Engineer: The target is an HNH domain-containing protein from Christensenella, possibly a single domain of it: MKKASTKACEISPEVKRAVAERDGGICVVCGRNVGLPEGHYVPRSKLGMGIPENIVCICRECHEKQHARGCGELVRRRMKEYLEEKYPGFPDEDRVYHKYPEELRL

The starting minibinder is: QKLLSLEELESFAKKIIKEEPDKYSAKEIVKLFLAYAAKYSKSPAYIQLNVQRIYRFYRKELEKRKKQ

Analyst: All structures and binding effects discussed here are predicted rather than measured.

Engineer: What do Ala45Met, Gln48Phe and Val51Phe do to the binder? Ala45 touches target Ala8, Gln48 meets target Ala8, Met49 and Tyr97 and hydrogen-bonds to the His98 backbone, and Val51 has no steady partner.

Analyst: They bring a large predicted loss, with no reliable binding arrangement. Three bulkier side chains may crowd the interface, and phenylalanine cannot supply that hydrogen bond.

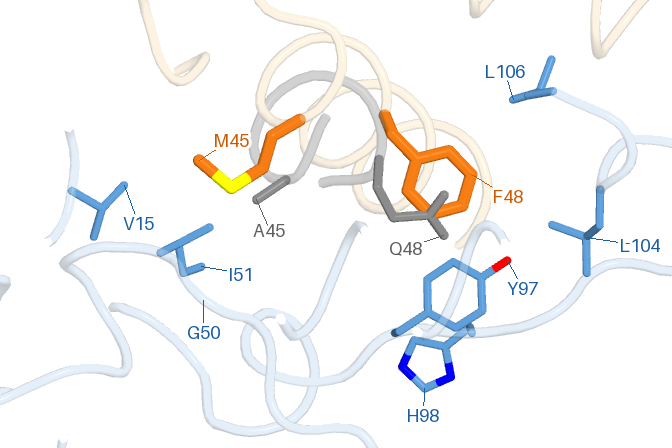
Gln48Phe and Ala45Met near target Ile51, Tyr97 and His98, with old side chains gray, new ones orange and target residues blue. Here and below, any dashes link polar atoms that lie close in one sampled model; the text counts only contacts that most of the models share.

Engineer: And Leu3Phe, Ala26Val, Arg53Trp and Arg56Leu? On the target, Leu3 grazes Glu53 and Phe90, Ala26 touches Leu104, Arg53 salt-bridges to Asp94, and Arg56 to Glu93 and Asp94.

Analyst: The modelled interaction gets much weaker, and placement becomes uncertain. Removing both positive charges from an acidic patch is a plausible cause.

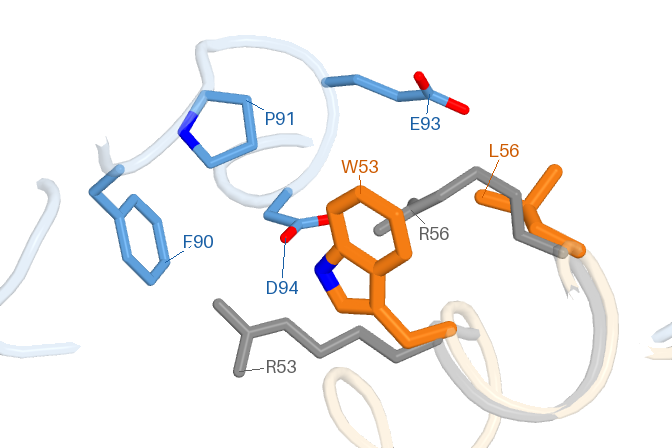
Arg53Trp and Arg56Leu overlaid on the earlier pose, by target Glu93 and Asp94.

Engineer: What about Tyr46Ser, Gln48Tyr, Asn50Lys and Val51Ala? Tyr46 rests against target Ile51 and Pro52 and hydrogen-bonds to Glu53, Gln48 bonds to target His98, and the others lack steady contacts.

Analyst: Computed binding is essentially unchanged, so the starting design remains the incumbent. The binder shifts: Ser46 only brushes target Ile51, Tyr48 meets target Ala4, Ala8 and Tyr97, and Ala51 reaches target Tyr100. New packing may offset the lost hydrogen bonds, so position 48 can accept a ring in some settings.

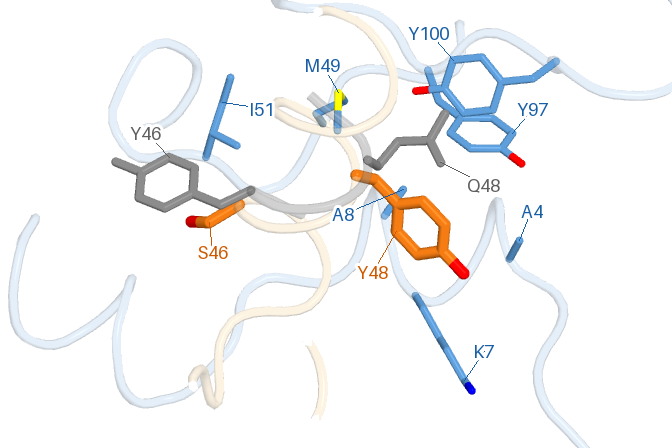
Gln48Tyr and Tyr46Ser with target Ala4, Ala8, Ile51 and Tyr97.

Engineer: How do Gln48Arg, Gln52Phe and Arg53Met fare? Gln48 and Arg53 hold target His98 and Asp94, while Gln52 hydrogen-bonds to the backbone of target Val96 and His98.

Analyst: This is computed to be strongly unfavorable, with no dependable pose. Disturbing three polar anchors together probably costs too much.

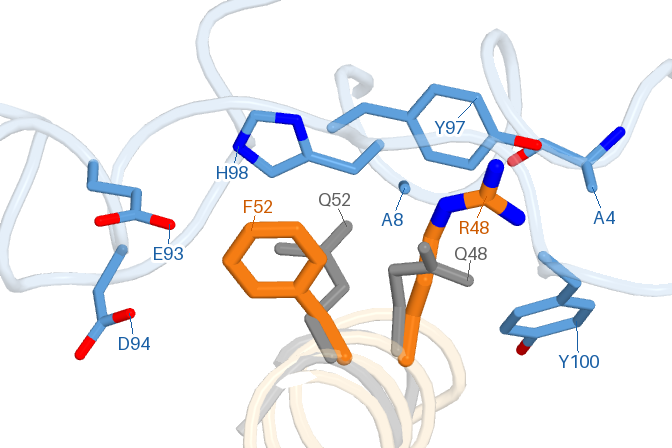
Gln52Phe and Gln48Arg overlaid on the earlier pose, near target Tyr97 and His98.

Engineer: Take Gln1Lys, Asp22Trp, Val30Arg and Arg53Tyr. Gln1 skims target Glu14, Asp22 has no regular partner, Val30 touches target Pro101, and Arg53 pairs with target Asp94.

Analyst: That variant is expected to be a far weaker binder, and its position is unresolved. Arginine may suit the nonpolar proline poorly, and tyrosine cannot form the salt bridge.

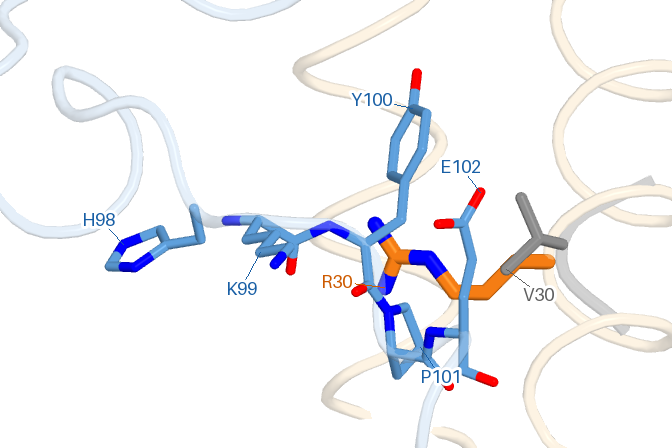
Val30Arg overlaid on the earlier pose, beside target Pro101.

Engineer: What of Val30Ile, Gln48Lys and Leu49Ala? Val30 and Gln48 contact target Pro101 and His98, and Leu49 lies against target Met49, Phe90 and Asp94.

Analyst: Computed binding goes down sharply, leaving no trustworthy arrangement. Alanine may be too short to cover that largely hydrophobic patch, though the other replacements could contribute.

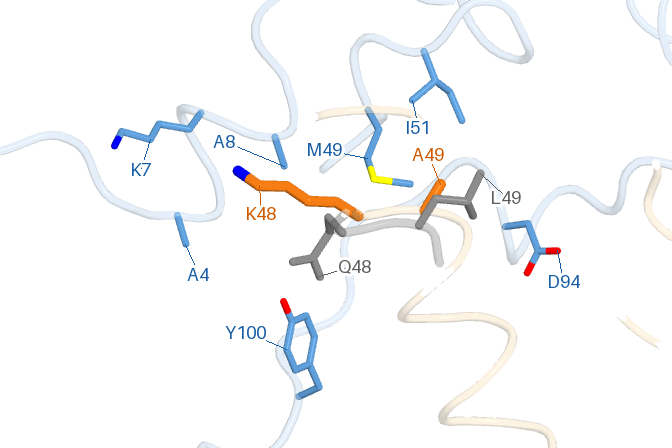
Gln48Lys and Leu49Ala near target Met49, Ile51 and Asp94.

Engineer: And Ala26Phe, Tyr46Ser, Gln52Met and Arg53Tyr? The old residues engage target Leu104, Glu53, the Val96 and His98 backbone, and Asp94, respectively.

Analyst: The predicted loss is large, and no clear pose emerges. Ser46 was tolerated earlier, so suspicion falls more on the added bulk at 26 and the lost polar bonds at 52 and 53.

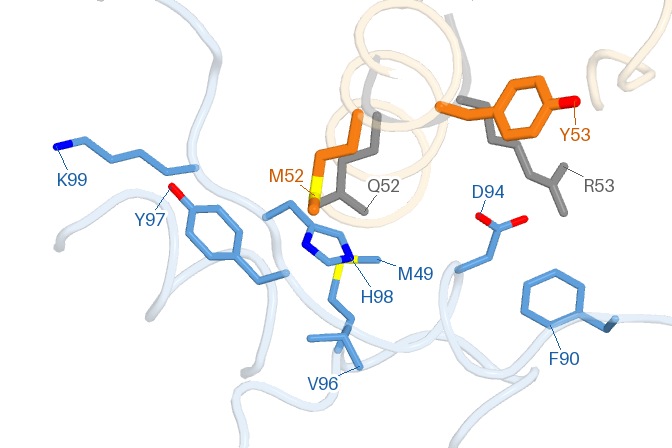
Gln52Met and Arg53Tyr overlaid on the earlier pose, by target Asp94, Val96 and His98.

Engineer: What happens with Ala45Gly, Tyr46Asn and Ile54Gly? Ala45 touches target Ala8, Tyr46 covers target Ile51 and Pro52 and bonds to Glu53, and Ile54 makes no steady contact.

Analyst: The modelled interaction gets stronger, and this becomes the incumbent. Gly45 lightly touches target Lys7, Ala8 and Met49 through Ile51, Asn46 brushes target Val15, Ile51 and Pro52, and binder Leu49 gains target Ile51. Smaller residues may let this helix settle closer, though no single replacement can be credited.

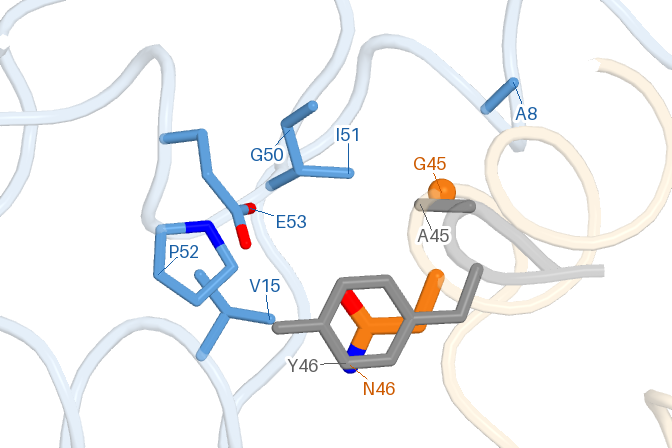
Ala45Gly and Tyr46Asn near target Ala8, Val15, Ile51 and Pro52.

Engineer: From there, what about Gly45Met, Asn46Leu, Tyr55Val and Arg56Trp? The first two have those light contacts, Tyr55 leans on target Pro101, and Arg56 pairs with target Asp94.

Analyst: It is expected to be a much weaker binder, without a settled placement. Methionine at 45 again accompanies a loss, perhaps through crowding, but a ring contact and a salt bridge are also at stake.

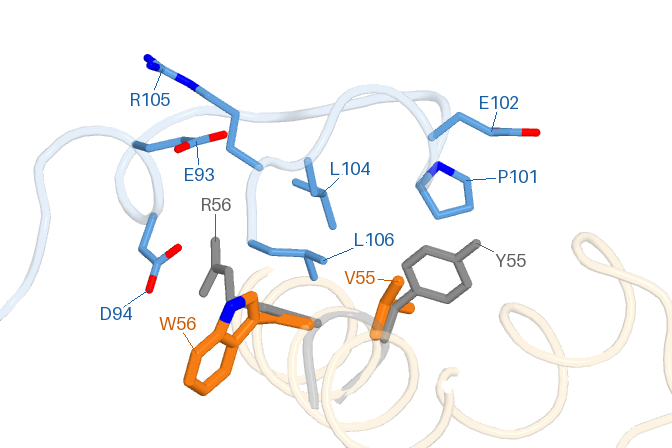
Arg56Trp and Tyr55Val overlaid on the earlier pose, near target Asp94 and Pro101.

Engineer: And Leu49Met with Gln52Met? Leu49 contacts target Met49, Ile51, Phe90 and Asp94, and Gln52 bonds to the backbone of target Val96 and His98.

Analyst: Computed binding goes down. The binder's Met49 touches only target Glu53 and Phe90, and its Met52 meets target Tyr100. New contacts elsewhere, including binder Val30 with target Leu106, apparently cannot repay the lost packing and hydrogen bonds.

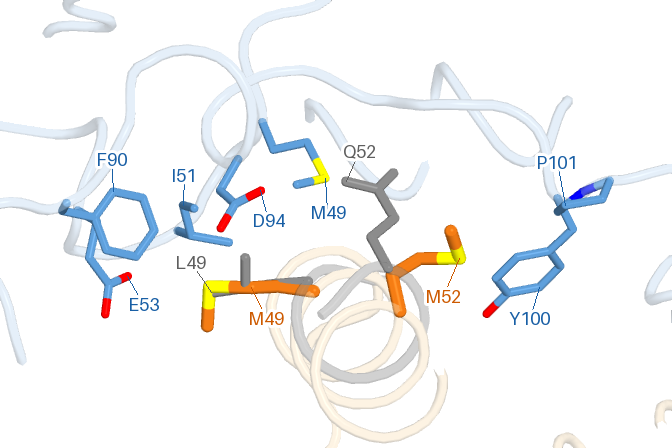
Leu49Met and Gln52Met with target Glu53, Phe90 and Tyr100.

Engineer: How about Gln1Tyr, Pro44Phe and Arg56Tyr? These positions graze target Glu14, touch target Lys7 and salt-bridge to target Asp94, respectively.

Analyst: The set is computed to be very unfavorable, with no credible pose. Charge is again lost at 56, and removing proline may alter the start of the helix.

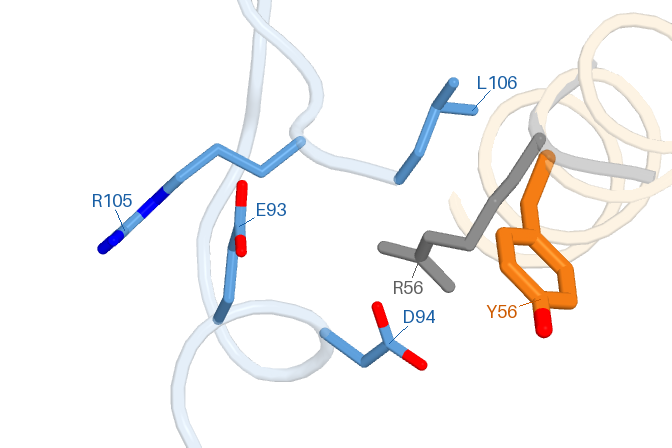
Arg56Tyr overlaid on the earlier pose, facing target Glu93 and Asp94.

Engineer: What do Leu49Phe, Gln52Phe and Tyr55Phe give? Leu49 sits by target Ile51 and Phe90, Gln52 bonds to target Val96 and His98, and Tyr55 touches target Pro101.

Analyst: A large predicted loss, with the arrangement left uncertain. Rings at 49 and 52 may fit poorly, and none of the new side chains can replace glutamine's hydrogen bonds.

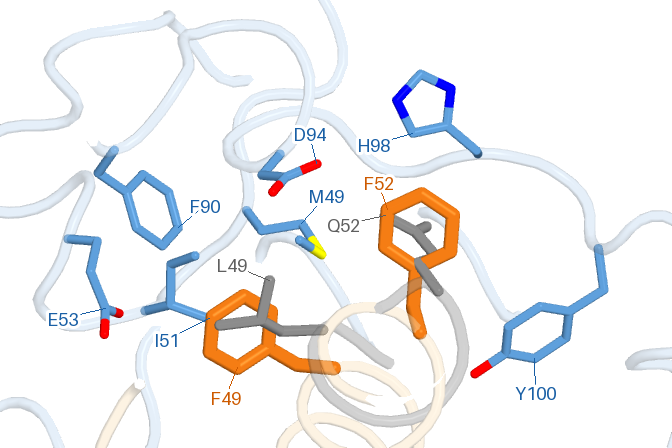
Leu49Phe and Gln52Phe near target Ile51, Phe90 and His98.

Engineer: And Tyr55Ile, Arg56Leu and Arg59Phe? Tyr55 meets target Pro101, Arg56 pairs with target Asp94, and Arg59 has no steady partner.

Analyst: The modelled interaction gets far weaker, and the binder cannot be placed reliably. Hydrophobic residues probably make poor substitutes for charge beside this acidic surface.

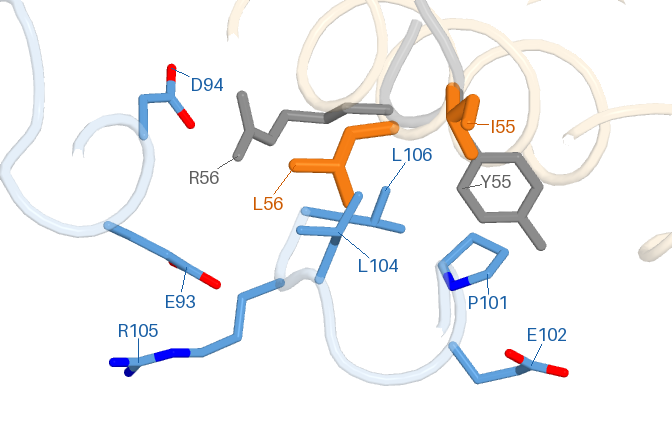
Tyr55Ile and Arg56Leu overlaid on the earlier pose, by target Asp94, Pro101 and Leu104.

Engineer: What about Leu34Tyr and Arg56Lys? Leu34 has no lasting target contact, and Arg56 salt-bridges to target Asp94.

Analyst: The pair is computed to be favorable and joins the incumbent. Lys56 bridges target Glu93 and Asp94 and touches Leu104, while binder Lys42 gains a backbone hydrogen bond to target Glu14. Keeping the positive charge likely matters, although Tyr34 may help even without a steady contact.

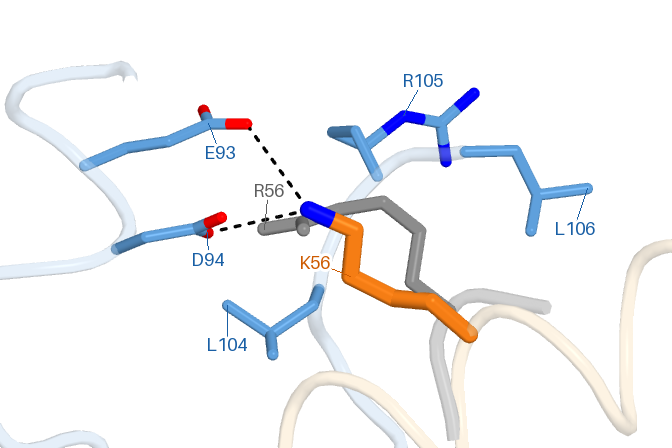
Arg56Lys with target Glu93, Asp94 and Leu104.

Engineer: Then Asp22Glu, Lys56Arg and Phe57Leu? Only Lys56 has steady partners, target Glu93, Asp94 and Leu104.

Analyst: Computed binding goes up, and all three are carried forward. Arg56 keeps both salt bridges but drops the Leu104 contact, and the other two still have no steady partners. The contacts don't explain the gain, but either positive residue appears to suit 56.

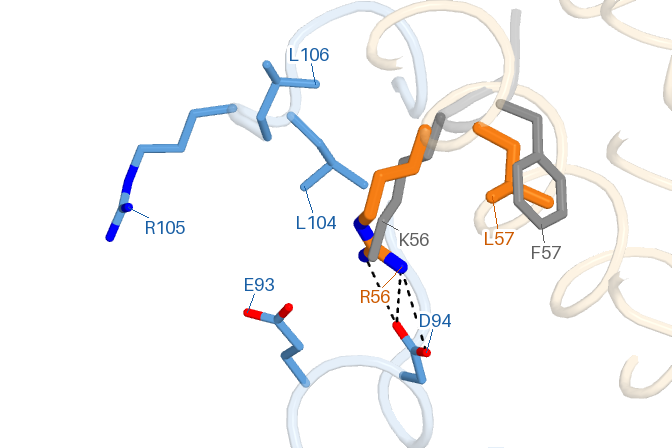
Lys56Arg and Phe57Leu near target Glu93 and Asp94.

Engineer: How do Lys27Gln, Pro44Met and Arg53Asp fare? Lys27 touches target Glu102, Pro44 touches target Lys7, and Arg53 lies against target Phe90 and salt-bridges to Asp94.

Analyst: The predicted loss is large, with no convincing pose. Aspartate at 53 would likely repel target Asp94, and Gln27 removes positive charge near another acid.

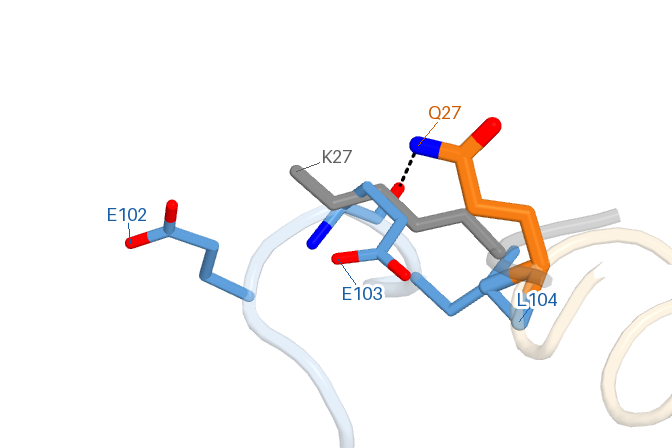
Lys27Gln beside target Glu102.

Engineer: And Leu9Gly, Ser11Lys, Glu20Asn and Arg59Lys? Arg59 rests on target Leu106, and the rest have no steady contacts.

Analyst: This variant is expected to be a stronger binder and becomes the incumbent. Lys59 keeps target Leu106, and the other three remain unpartnered. Binder Leu3 gains target Glu14 and Val15, and binder Leu6 gains target Glu53, while binder Ala26 loses target Glu102. The replacements may act indirectly by repositioning the binder's N-terminal end.

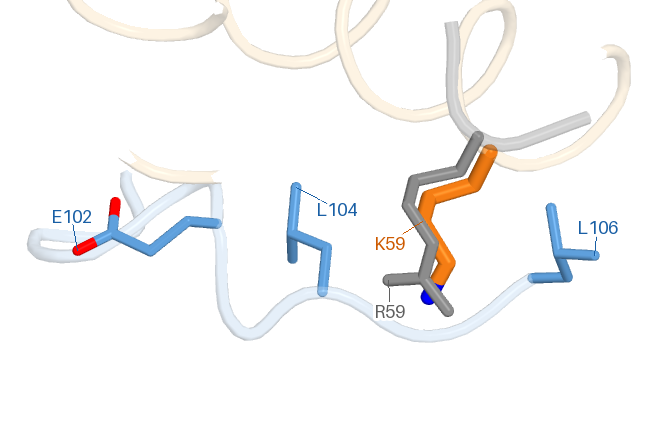
Arg59Lys near target Leu104 and Leu106.

Engineer: Which design comes out best overall?

Analyst: That last incumbent, with a confidently modelled interface and a large predicted gain over the start: QKLLSLEEGEKFAKKIIKENPEKYSAKEIVKLFYAYAAKYSKSPGNIQLNVQRGYRLYKKELEKRKKQ

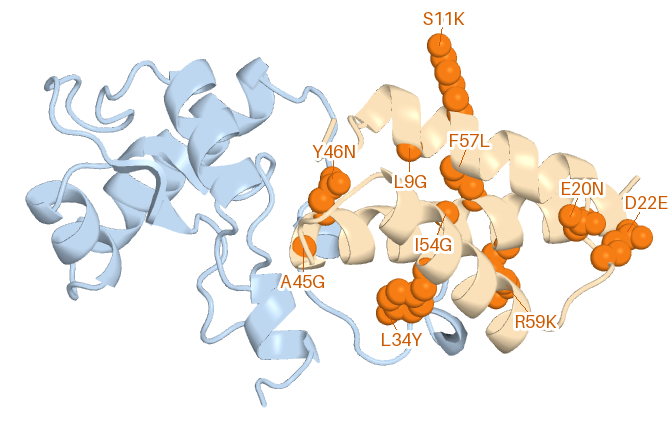
The final complex, with the target pale blue, the binder pale orange and side chains differing from the start as orange spheres.

Engineer: What does this target want from a binder?

Analyst: The predictions favor an interface carried by the binder's third helix. Gln48 and Gln52 offer amides to the target backbone at His98, with Gln52 also reaching Val96. Leu49 supplies a medium hydrophobic side chain for target Ile51 and Phe90. Tyr55 lays its ring against target Pro101 and Leu104 and hydrogen-bonds to the Glu102 backbone. Position 56 needs arginine or lysine for target Glu93 and Asp94.

The predictions also favor keeping Pro44, a tiny residue at 45, and Arg53, whose every replacement accompanied a large computed loss, although its salt bridge is absent from the final model. Avoid hydrophobic replacements at 52, 53 and 56, added bulk at 45, and negative charge facing target Asp94. Because the replacements came in groups, these preferences remain inferences.